The surface covered by this antibody Fv was a largely helical face of a DUF1488 family protein from Lichenibacterium, where hydrophobic side chains lay among charged ones. All structures and binding effects described here came from prediction, and none was measured in a laboratory.

Target sequence: MPLKPTRLPAEEERFEVRFIMREGEEEVDCFVDESAIEDLDGGEDDALVERFGRHRALFEAIASWLHDEGEIPRVELHHVVQFRER

Starting binder: VH: QVQLVQSGAEVKKPGASVKVSCKASGYTSTTAVIHWVRQAPGQRLEWMGWIMLHKDIERYSQKFQDRVTITRDTSTTTAYMELSSLRSEDTAVYYCALSRFFFIGSLSTIWGQGTMVTVSS VL: DIVMTQSPDSLAVSLGERATINCKSSQSLEFPYFGKNFLAWYQQKPGQPPNLLIYWASKRASGVPDRFSGSGSGTDFTLTISSLQAEDVAVYYCHQDLLLPHTFGGGTKVEIK

Backbone model:
Amino acid sequence: MPLKPTRLPAEEERFEVRFIMREGEEEVDCFVDESAIEDLDGGEDDALVERFGRHRALFEAIASWLHDEGEIPRVELHHVVQFRER
Amino acid sequence: QVQLVQSGAEVKKPGASVKVSCKASGYTSTTAVIHWVRQAPGQRLEWMGWIMLHKDIERYSQKFQDRVTITRDTSTTTAYMELSSLRSEDTAVYYCALSRFFFIGSLSTIWGQGTMVTVSS
Amino acid sequence: DIVMTQSPDSLAVSLGERATINCKSSQSLEFPYFGKNFLAWYQQKPGQPPNLLIYWASKRASGVPDRFSGSGSGTDFTLTISSLQAEDVAVYYCHQDLLLPHTFGGGTKVEIK
Repeated sequence: MPLKPTRLPAEEERFEVRFIMREGEEEVDCFVDESAIEDLDGGEDDALVERFGRHRALFEAIASWLHDEGEIPRVELHHVVQFRER
Repeated sequence: QVQLVQSGAEVKKPGASVKVSCKASGYTSTTAVIHWVRQAPGQRLEWMGWIMLHKDIERYSQKFQDRVTITRDTSTTTAYMELSSLRSEDTAVYYCALSRFFFIGSLSTIWGQGTMVTVSS
Repeated sequence: DIVMTQSPDSLAVSLGERATINCKSSQSLEFPYFGKNFLAWYQQKPGQPPNLLIYWASKRASGVPDRFSGSGSGTDFTLTISSLQAEDVAVYYCHQDLLLPHTFGGGTKVEIK
């Protein structure tokens, strides 16, 4: 079942951003590694969560795609490339 | 600063296999990718697949998927391309090319010198 | 597969004059979540590997002279050499890396008139 976006705020961790998506009525933890965000948005002094937020729709689409493939929805840099090329 | 050095020219008979090596000398980032691209005489470039140098992740062109195997050796920073069941149409120069993953492009700025593979009876 | 169609197949241009090469893709090269087109231009001289000139349709690769420029979006792209030099005699290829398999155009041979 595809993941759906939520309006819940994302949270910055040390080397990643955590955000919540929904599978039906269940909340699902999703993550994006710092390296994936930095490659996409090399914002100088902006917080990681703010840079994530500028590209949130893309990371949500990738997280949903990983989930549909039976993988943990933890987005790494190579997932971004593979998603684009699919 | 990074150079790609490929193995030497090969002459093969139809039905054989060829394995071309591509050694990266110098620093390669953790996201480094080697592409394999061939060019038959007088024809356009043809992409065959890519592999990450530092992770076991690879993708193939569907055209070659059942005949090509792309591998790597992390201890020597070398990528390999093996093409099996060779035919005369596989006669081409085979290139490796280095990119690193950018979300915004995996573009090949460094190319190996090319390896001529000739398939004839 | 995304088909890349170049025109013309060959082009003869006088030194110092403008050369214009066109590339058309069978579908849009714009990635939906990002406003860039995944189109590159390569230069290839006889007996040599290709050399990257332009990526994202319009961004010049490091070390590439200012006389090379790229433009276009969606399905229609152009490489322009504003003032052709002797060392620019080569075959030029457009390339897409939006979808697998990555595909190249048929090439455009540029010669001195």

Numbering ran sequentially along each chain, without an antibody numbering scheme. Binder residues carry VH or VL, and unprefixed residues belong to the target. The starting design served as the first lead.

Once VH M52S/F102G was introduced, the predicted interaction weakened sharply. VH M52 in CDR-H2 had only grazed H78, and VH F102 in CDR-H3 had grazed D39, V81 and R84. The mutant could not be placed reliably on the target. Removing bulk and adding a flexible glycine may have loosened the loops.

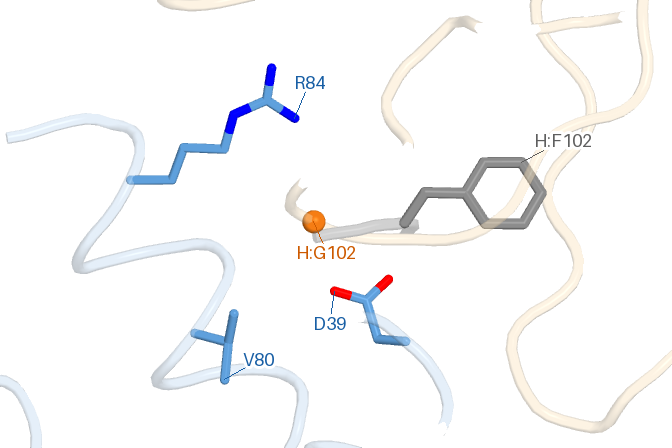
VH F102G near D39, V80 and R84, with the old side chain gray, the new one orange and target residues blue, as in every close-up. Throughout, dashed lines are the polar contacts of just the one model drawn; the text follows the consensus of the predictions, so the two can differ.

With VH W50Y, the modelled interaction stayed about as in the current lead. Tyrosine kept this CDR-H2 position's hydrogen bond to E85 and also rested against that residue, while VH M52 settled onto H78 and V81. Either aromatic donor apparently served, and tryptophan was retained.

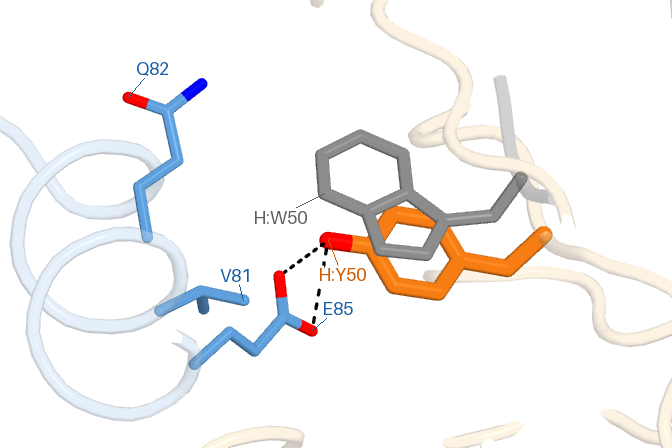
VH W50Y beside V81, Q82 and E85.

In this binder, VH W50S/F102Y/F103Y/G105W greatly reduced predicted binding. VH W50 had bonded to E85, and in CDR-H3, VH F103 had lain against L40 and V80 while making backbone hydrogen bonds with D39 and R84. VH F102 had been peripheral, and VH G105 had no lasting contact. No dependable pose emerged. Lost bulk at VH 50 or crowding in CDR-H3 could have been responsible.

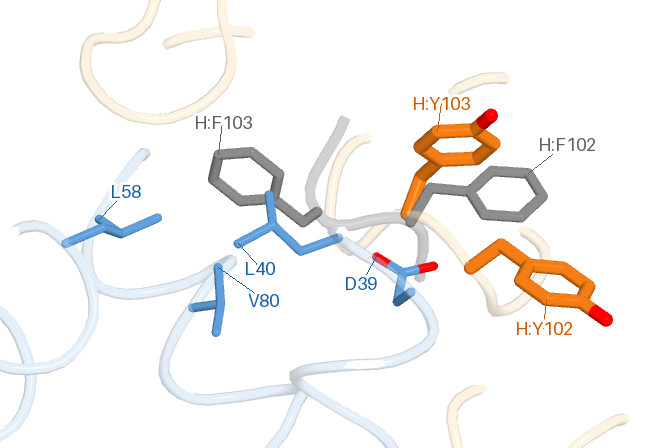
VH F102Y/F103Y laid onto the earlier pose, near D39, L40, L58 and V80.

Once VH T31I was introduced, the computed interaction persisted essentially unaltered. Both side chains at this CDR-H1 position touched L77. The more hydrophobic isoleucine found no additional partner and was not kept.

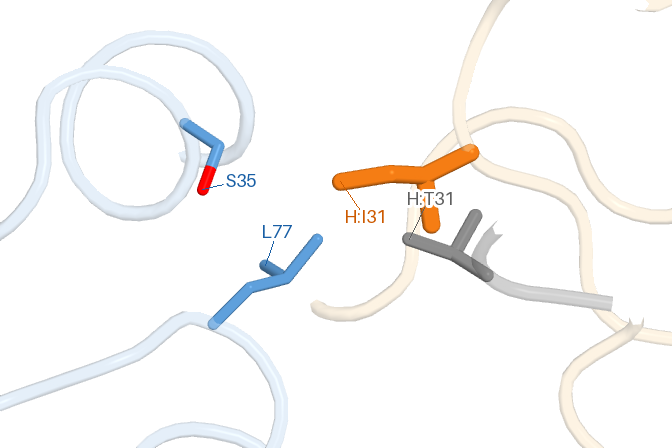
VH T31I beside S35 and L77.

Once VH R59G/F103I was made, the predicted interaction was undermined. Glycine could not supply the salt bridge from VH R59 in CDR-H2 to E85, and branched isoleucine may have fitted poorly where the flat VH F103 ring had met L40 and V80. The mutant's pose was too uncertain to separate these possibilities.

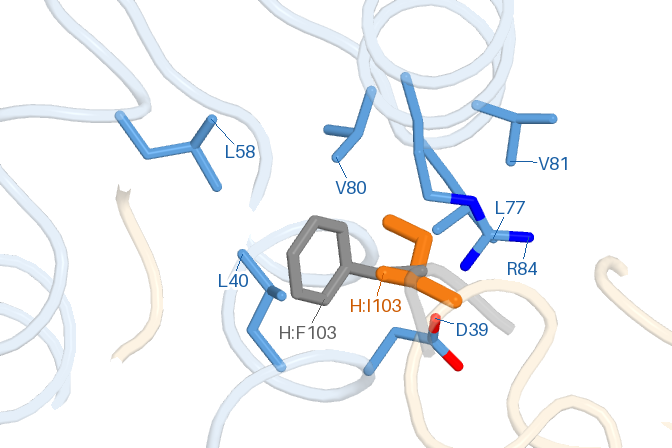
VH F103I among D39, L40, L58, L77, V80, V81 and R84.

Combining VH I104W with VL F34W/L98W/L100D cut predicted binding severely. VH I104 in CDR-H3 had brushed D39, VL F34 in CDR-L1 had contacted L40, and VL L98 and VL L100 in CDR-L3 had rested on R84 and E85, respectively. No trustworthy complex was obtained. Three tryptophans may have overfilled the interface, and the aspartate risked repelling E85.

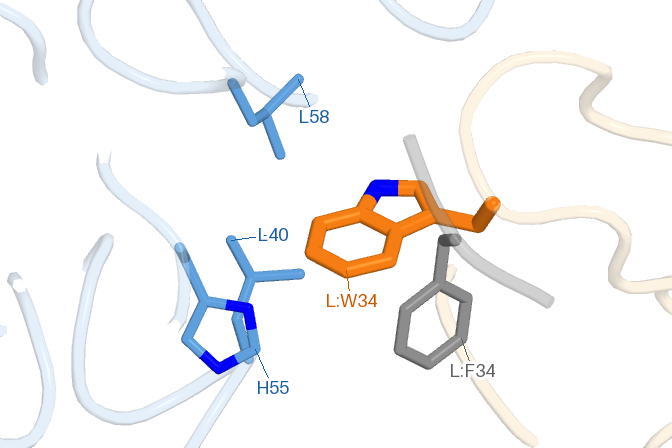
VL F34W near L40, H55 and L58.

Once VH K55Y/F102P/F103P and VL L100V were introduced together, the modelled interaction weakened. VH K55 in CDR-H2 had formed a salt bridge with E76, and VL L100 had touched E85. The new contacts could not be established. Consecutive prolines, which lack backbone NH groups and restrict loop shape, plausibly disturbed the bonding of VH F103 to D39 and R84, though no single change was isolated.

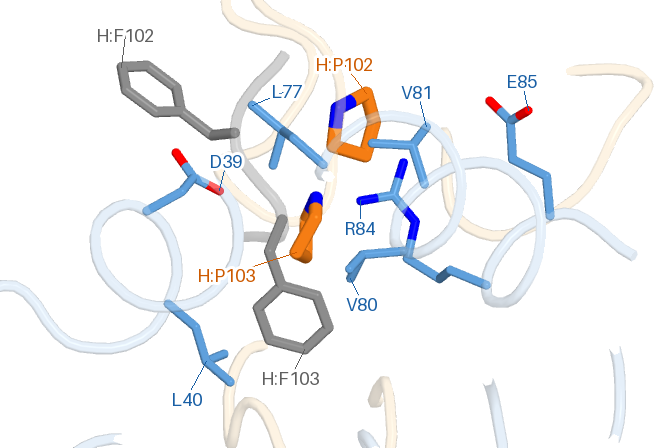
VH F102P/F103P laid onto the earlier pose, with D39, L40, L77, V80, V81, R84 and E85.

Once VH K55F was made, the predicted interaction was strengthened. The salt bridge to E76 gave way to a ring lying against L77. VH M52 also reached L77, VH W50 met V81 and VH T31 met D39, while packing was lost between VL F31 and L58, VL L98 and R84, and VL L100 and E85. Covering the hydrophobic leucine was probably worth more than an ion pair competing with water. This mutant became the current lead.

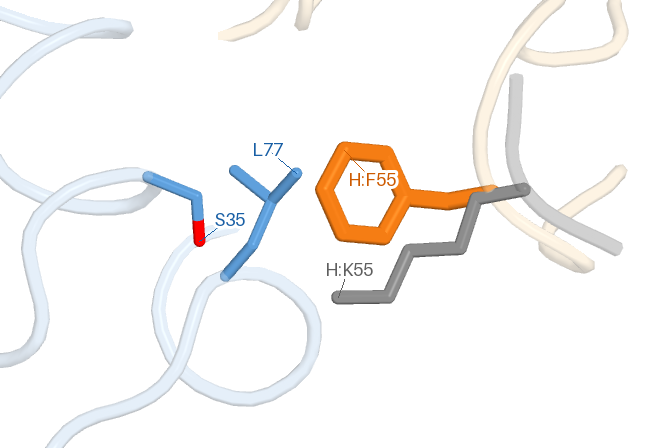
VH K55F beside S35 and L77, with the old binder laid onto the new pose.

In this binder, VH I57V/F101L reduced predicted binding drastically. VH I57 in CDR-H2 had covered H78 and V81, and VH F101 in CDR-H3 had lain along E38 and D39. The mutant had no reliable pose. Both changes preserved hydrophobicity but removed volume, suggesting that reach or shape mattered at one or both sites.

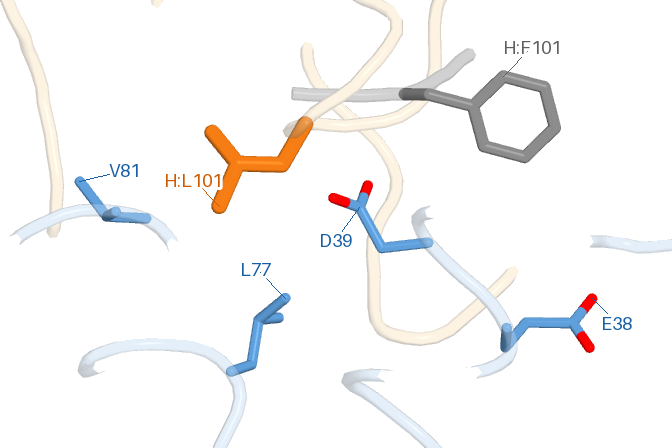
VH F101L with E38, D39, L77 and V81.

Once VH Y27F/R59Y/F103Y and VL F38E were introduced, the computed interaction weakened greatly. VH Y27 in CDR-H1 had made no steady contact, but VH R59 had paired with E85, VH F103 had nestled among L40, L58, V80 and R84, and VL F38 in CDR-L1 had leaned on R84. Placement of the mutant was uncertain. Any attraction between the new glutamate and R84 apparently failed to offset the other effects.

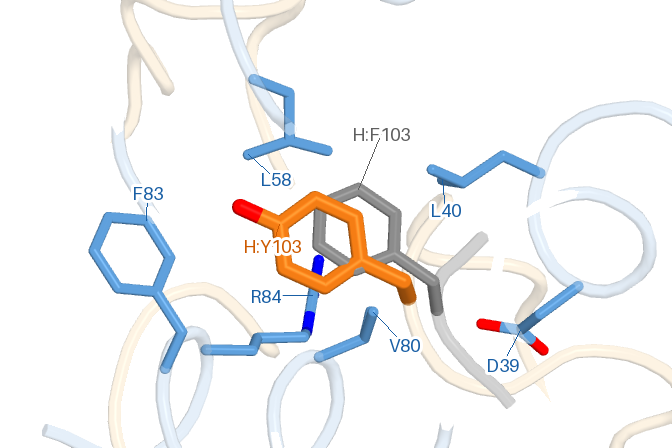
VH F103Y among D39, L40, L58, V80, F83 and R84.

With VH H54Y/F101Y and VL L98H/L99K, the modelled interaction was strengthened. VH Y101 kept D39 and exchanged E38 for G42, while VH T31 picked up E38. In CDR-L3, VL L99 had only skimmed R86, whereas lysine hydrogen-bonded to its backbone. VL H98 lost the leucine's backbone bond to R84 and hardly touched it, and neither residue at VH 54 in CDR-H2 held a contact. More polar side chains may have suited the edges of the site, but the credit could not be divided. All four changes entered the current lead.

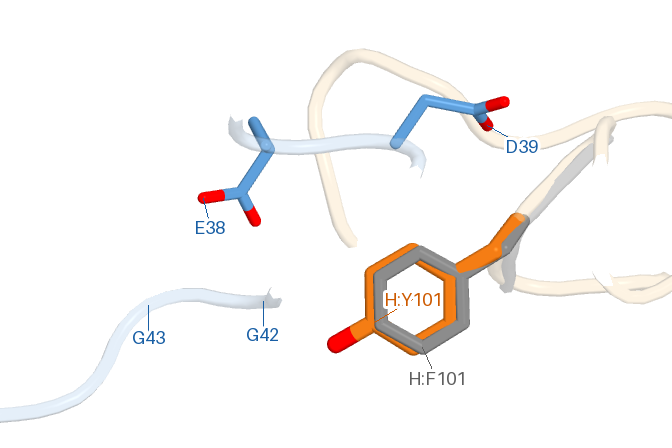
VH F101Y beside E38, D39, G42 and G43.

Pairing VH F103Y with VL D97Y reduced predicted binding. VH Y103 kept all the phenylalanine's contacts. In CDR-L3, VL Y97 retained the backbone bond to R84 but lost the aspartate's salt bridge to it. VL F31 moved from R84 to L58, and VH I104 gained L40. The lost charge pair was a plausible cause, although a hydroxyl among hydrophobic residues at VH 103 could also have been costly.

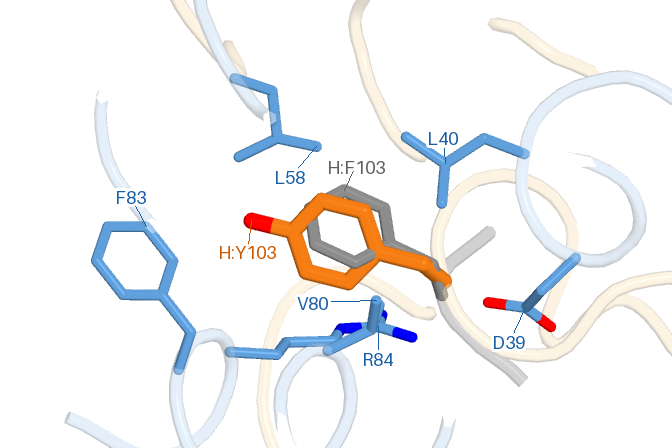
VH F103Y surrounded by D39, L40, L58, V80, F83 and R84.

Once VL F31Y was introduced, the predicted interaction weakened sharply. The CDR-L1 phenylalanine had rested on F83 and R84, whereas tyrosine held no steady contact. The pose shifted, and VL Y33 left A61. Since only a hydroxyl had been added, the site seemed to prefer a wholly nonpolar ring.

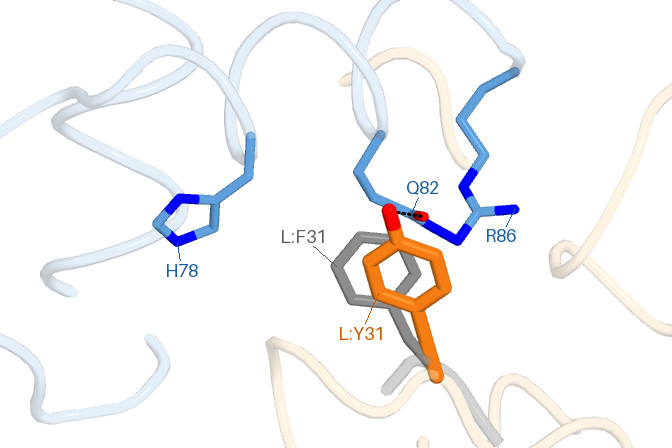
VL F31Y with H78, Q82 and R86, the old binder laid onto the new pose.

Once VH W50F/F103M and VL F31Y/Y33W were made, the computed interaction was undermined. VH F50 no longer reached V81, and VH M103 kept its packing but lost the backbone bond to R84. VL Y31 touched R84 but again missed F83, and VH T31 lost L77. In CDR-L1, the larger VL W33 added A57 and L58 to A61 and F83, and VL F34 gained L40. That wider coverage may have softened the cost of VL F31Y without repaying all the losses.

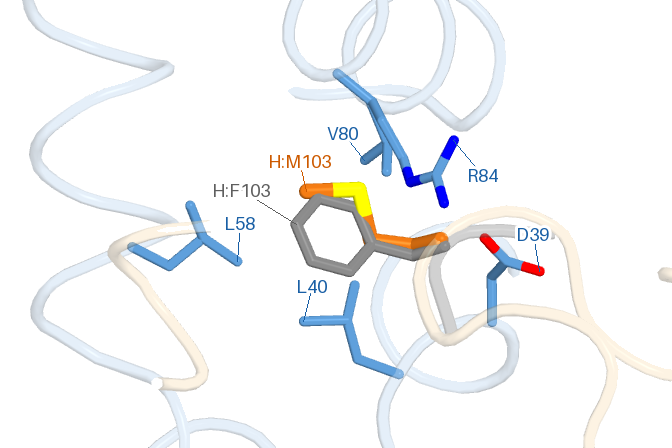
VH F103M among D39, L40, L58, V80 and R84.

In this binder, VH M52I reduced predicted binding. Isoleucine still contacted L77, but VH T31 lost L77 and VH I57 lost V81. In this setting, the stiffer, branched side chain may have nudged its neighbors away from the target.

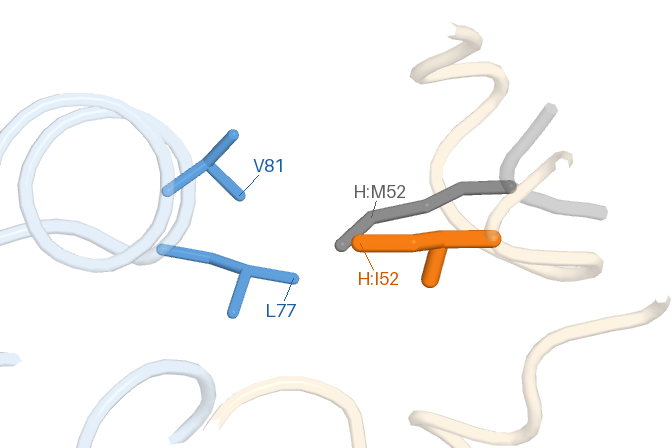
VH M52I beside L77 and V81.

Once VH M52I/I104Q was introduced, the predicted interaction strengthened. VH I52 again lay on L77. VH I104 had only brushed R84, whereas glutamine hydrogen-bonded to the backbone of L40. Because VH M52I alone had been unfavorable, the gain pointed to the glutamine, whose amide probably gave CDR-H3 another anchor. Both changes were kept, and VH I104Q was never examined alone.

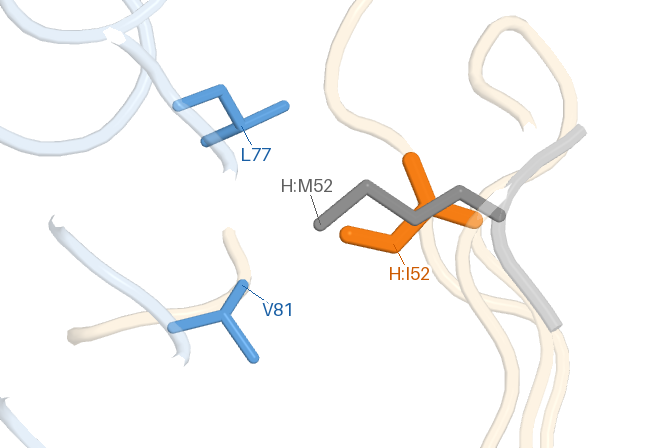
VH M52I, from the double mutant, with L77 and V81.

That mutant was the best design overall, carrying VH M52I/H54Y/K55F/F101Y/I104Q and VL L98H/L99K. It was predicted to bind far better than the start, with moderate confidence in its modelled interface.

Final binder: VH: QVQLVQSGAEVKKPGASVKVSCKASGYTSTTAVIHWVRQAPGQRLEWMGWIILYFDIERYSQKFQDRVTITRDTSTTTAYMELSSLRSEDTAVYYCALSRYFFQGSLSTIWGQGTMVTVSS VL: DIVMTQSPDSLAVSLGERATINCKSSQSLEFPYFGKNFLAWYQQKPGQPPNLLIYWASKRASGVPDRFSGSGSGTDFTLTISSLQAEDVAVYYCHQDHKLPHTFGGGTKVEIK

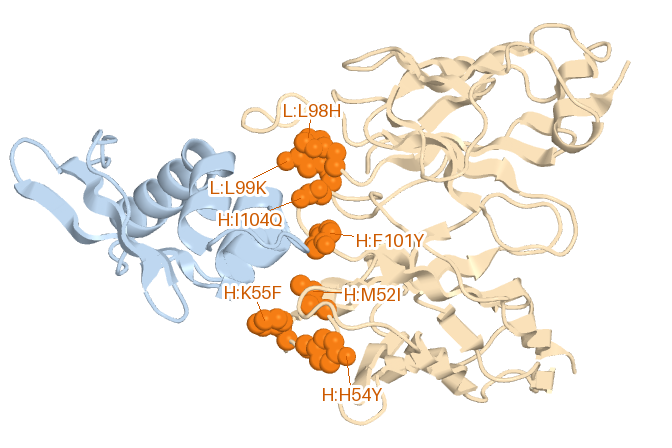
The final complex, with the target pale blue, the binder pale orange and side chains that differ from the start as orange spheres.

The predictions favored hydrophobic cover over L77, H78 and V81, with phenylalanine at VH 55 supported by bulky residues at VH 50, 52 and 57. At the center, they favored VH F103 against L40, L58 and V80, with backbone bonds to D39 and R84, although that position was only ever changed alongside others. VL F31 on F83 and R84 was best left without a hydroxyl, flanked by aromatics at VL 33 and 38.

Around this core, the favored designs placed polar side chains against the target's backbone: VH Q104 at L40 and, with less direct evidence, VH Y101 at G42 and VL K99 at R86. They also kept VH R59 opposite E85 and VL D97 near R84, while the salt bridge to E76 was dispensable. The predictions disfavored combinations that trimmed VH 57 and 101, put glycine or proline at VH 102, or introduced several tryptophans at once.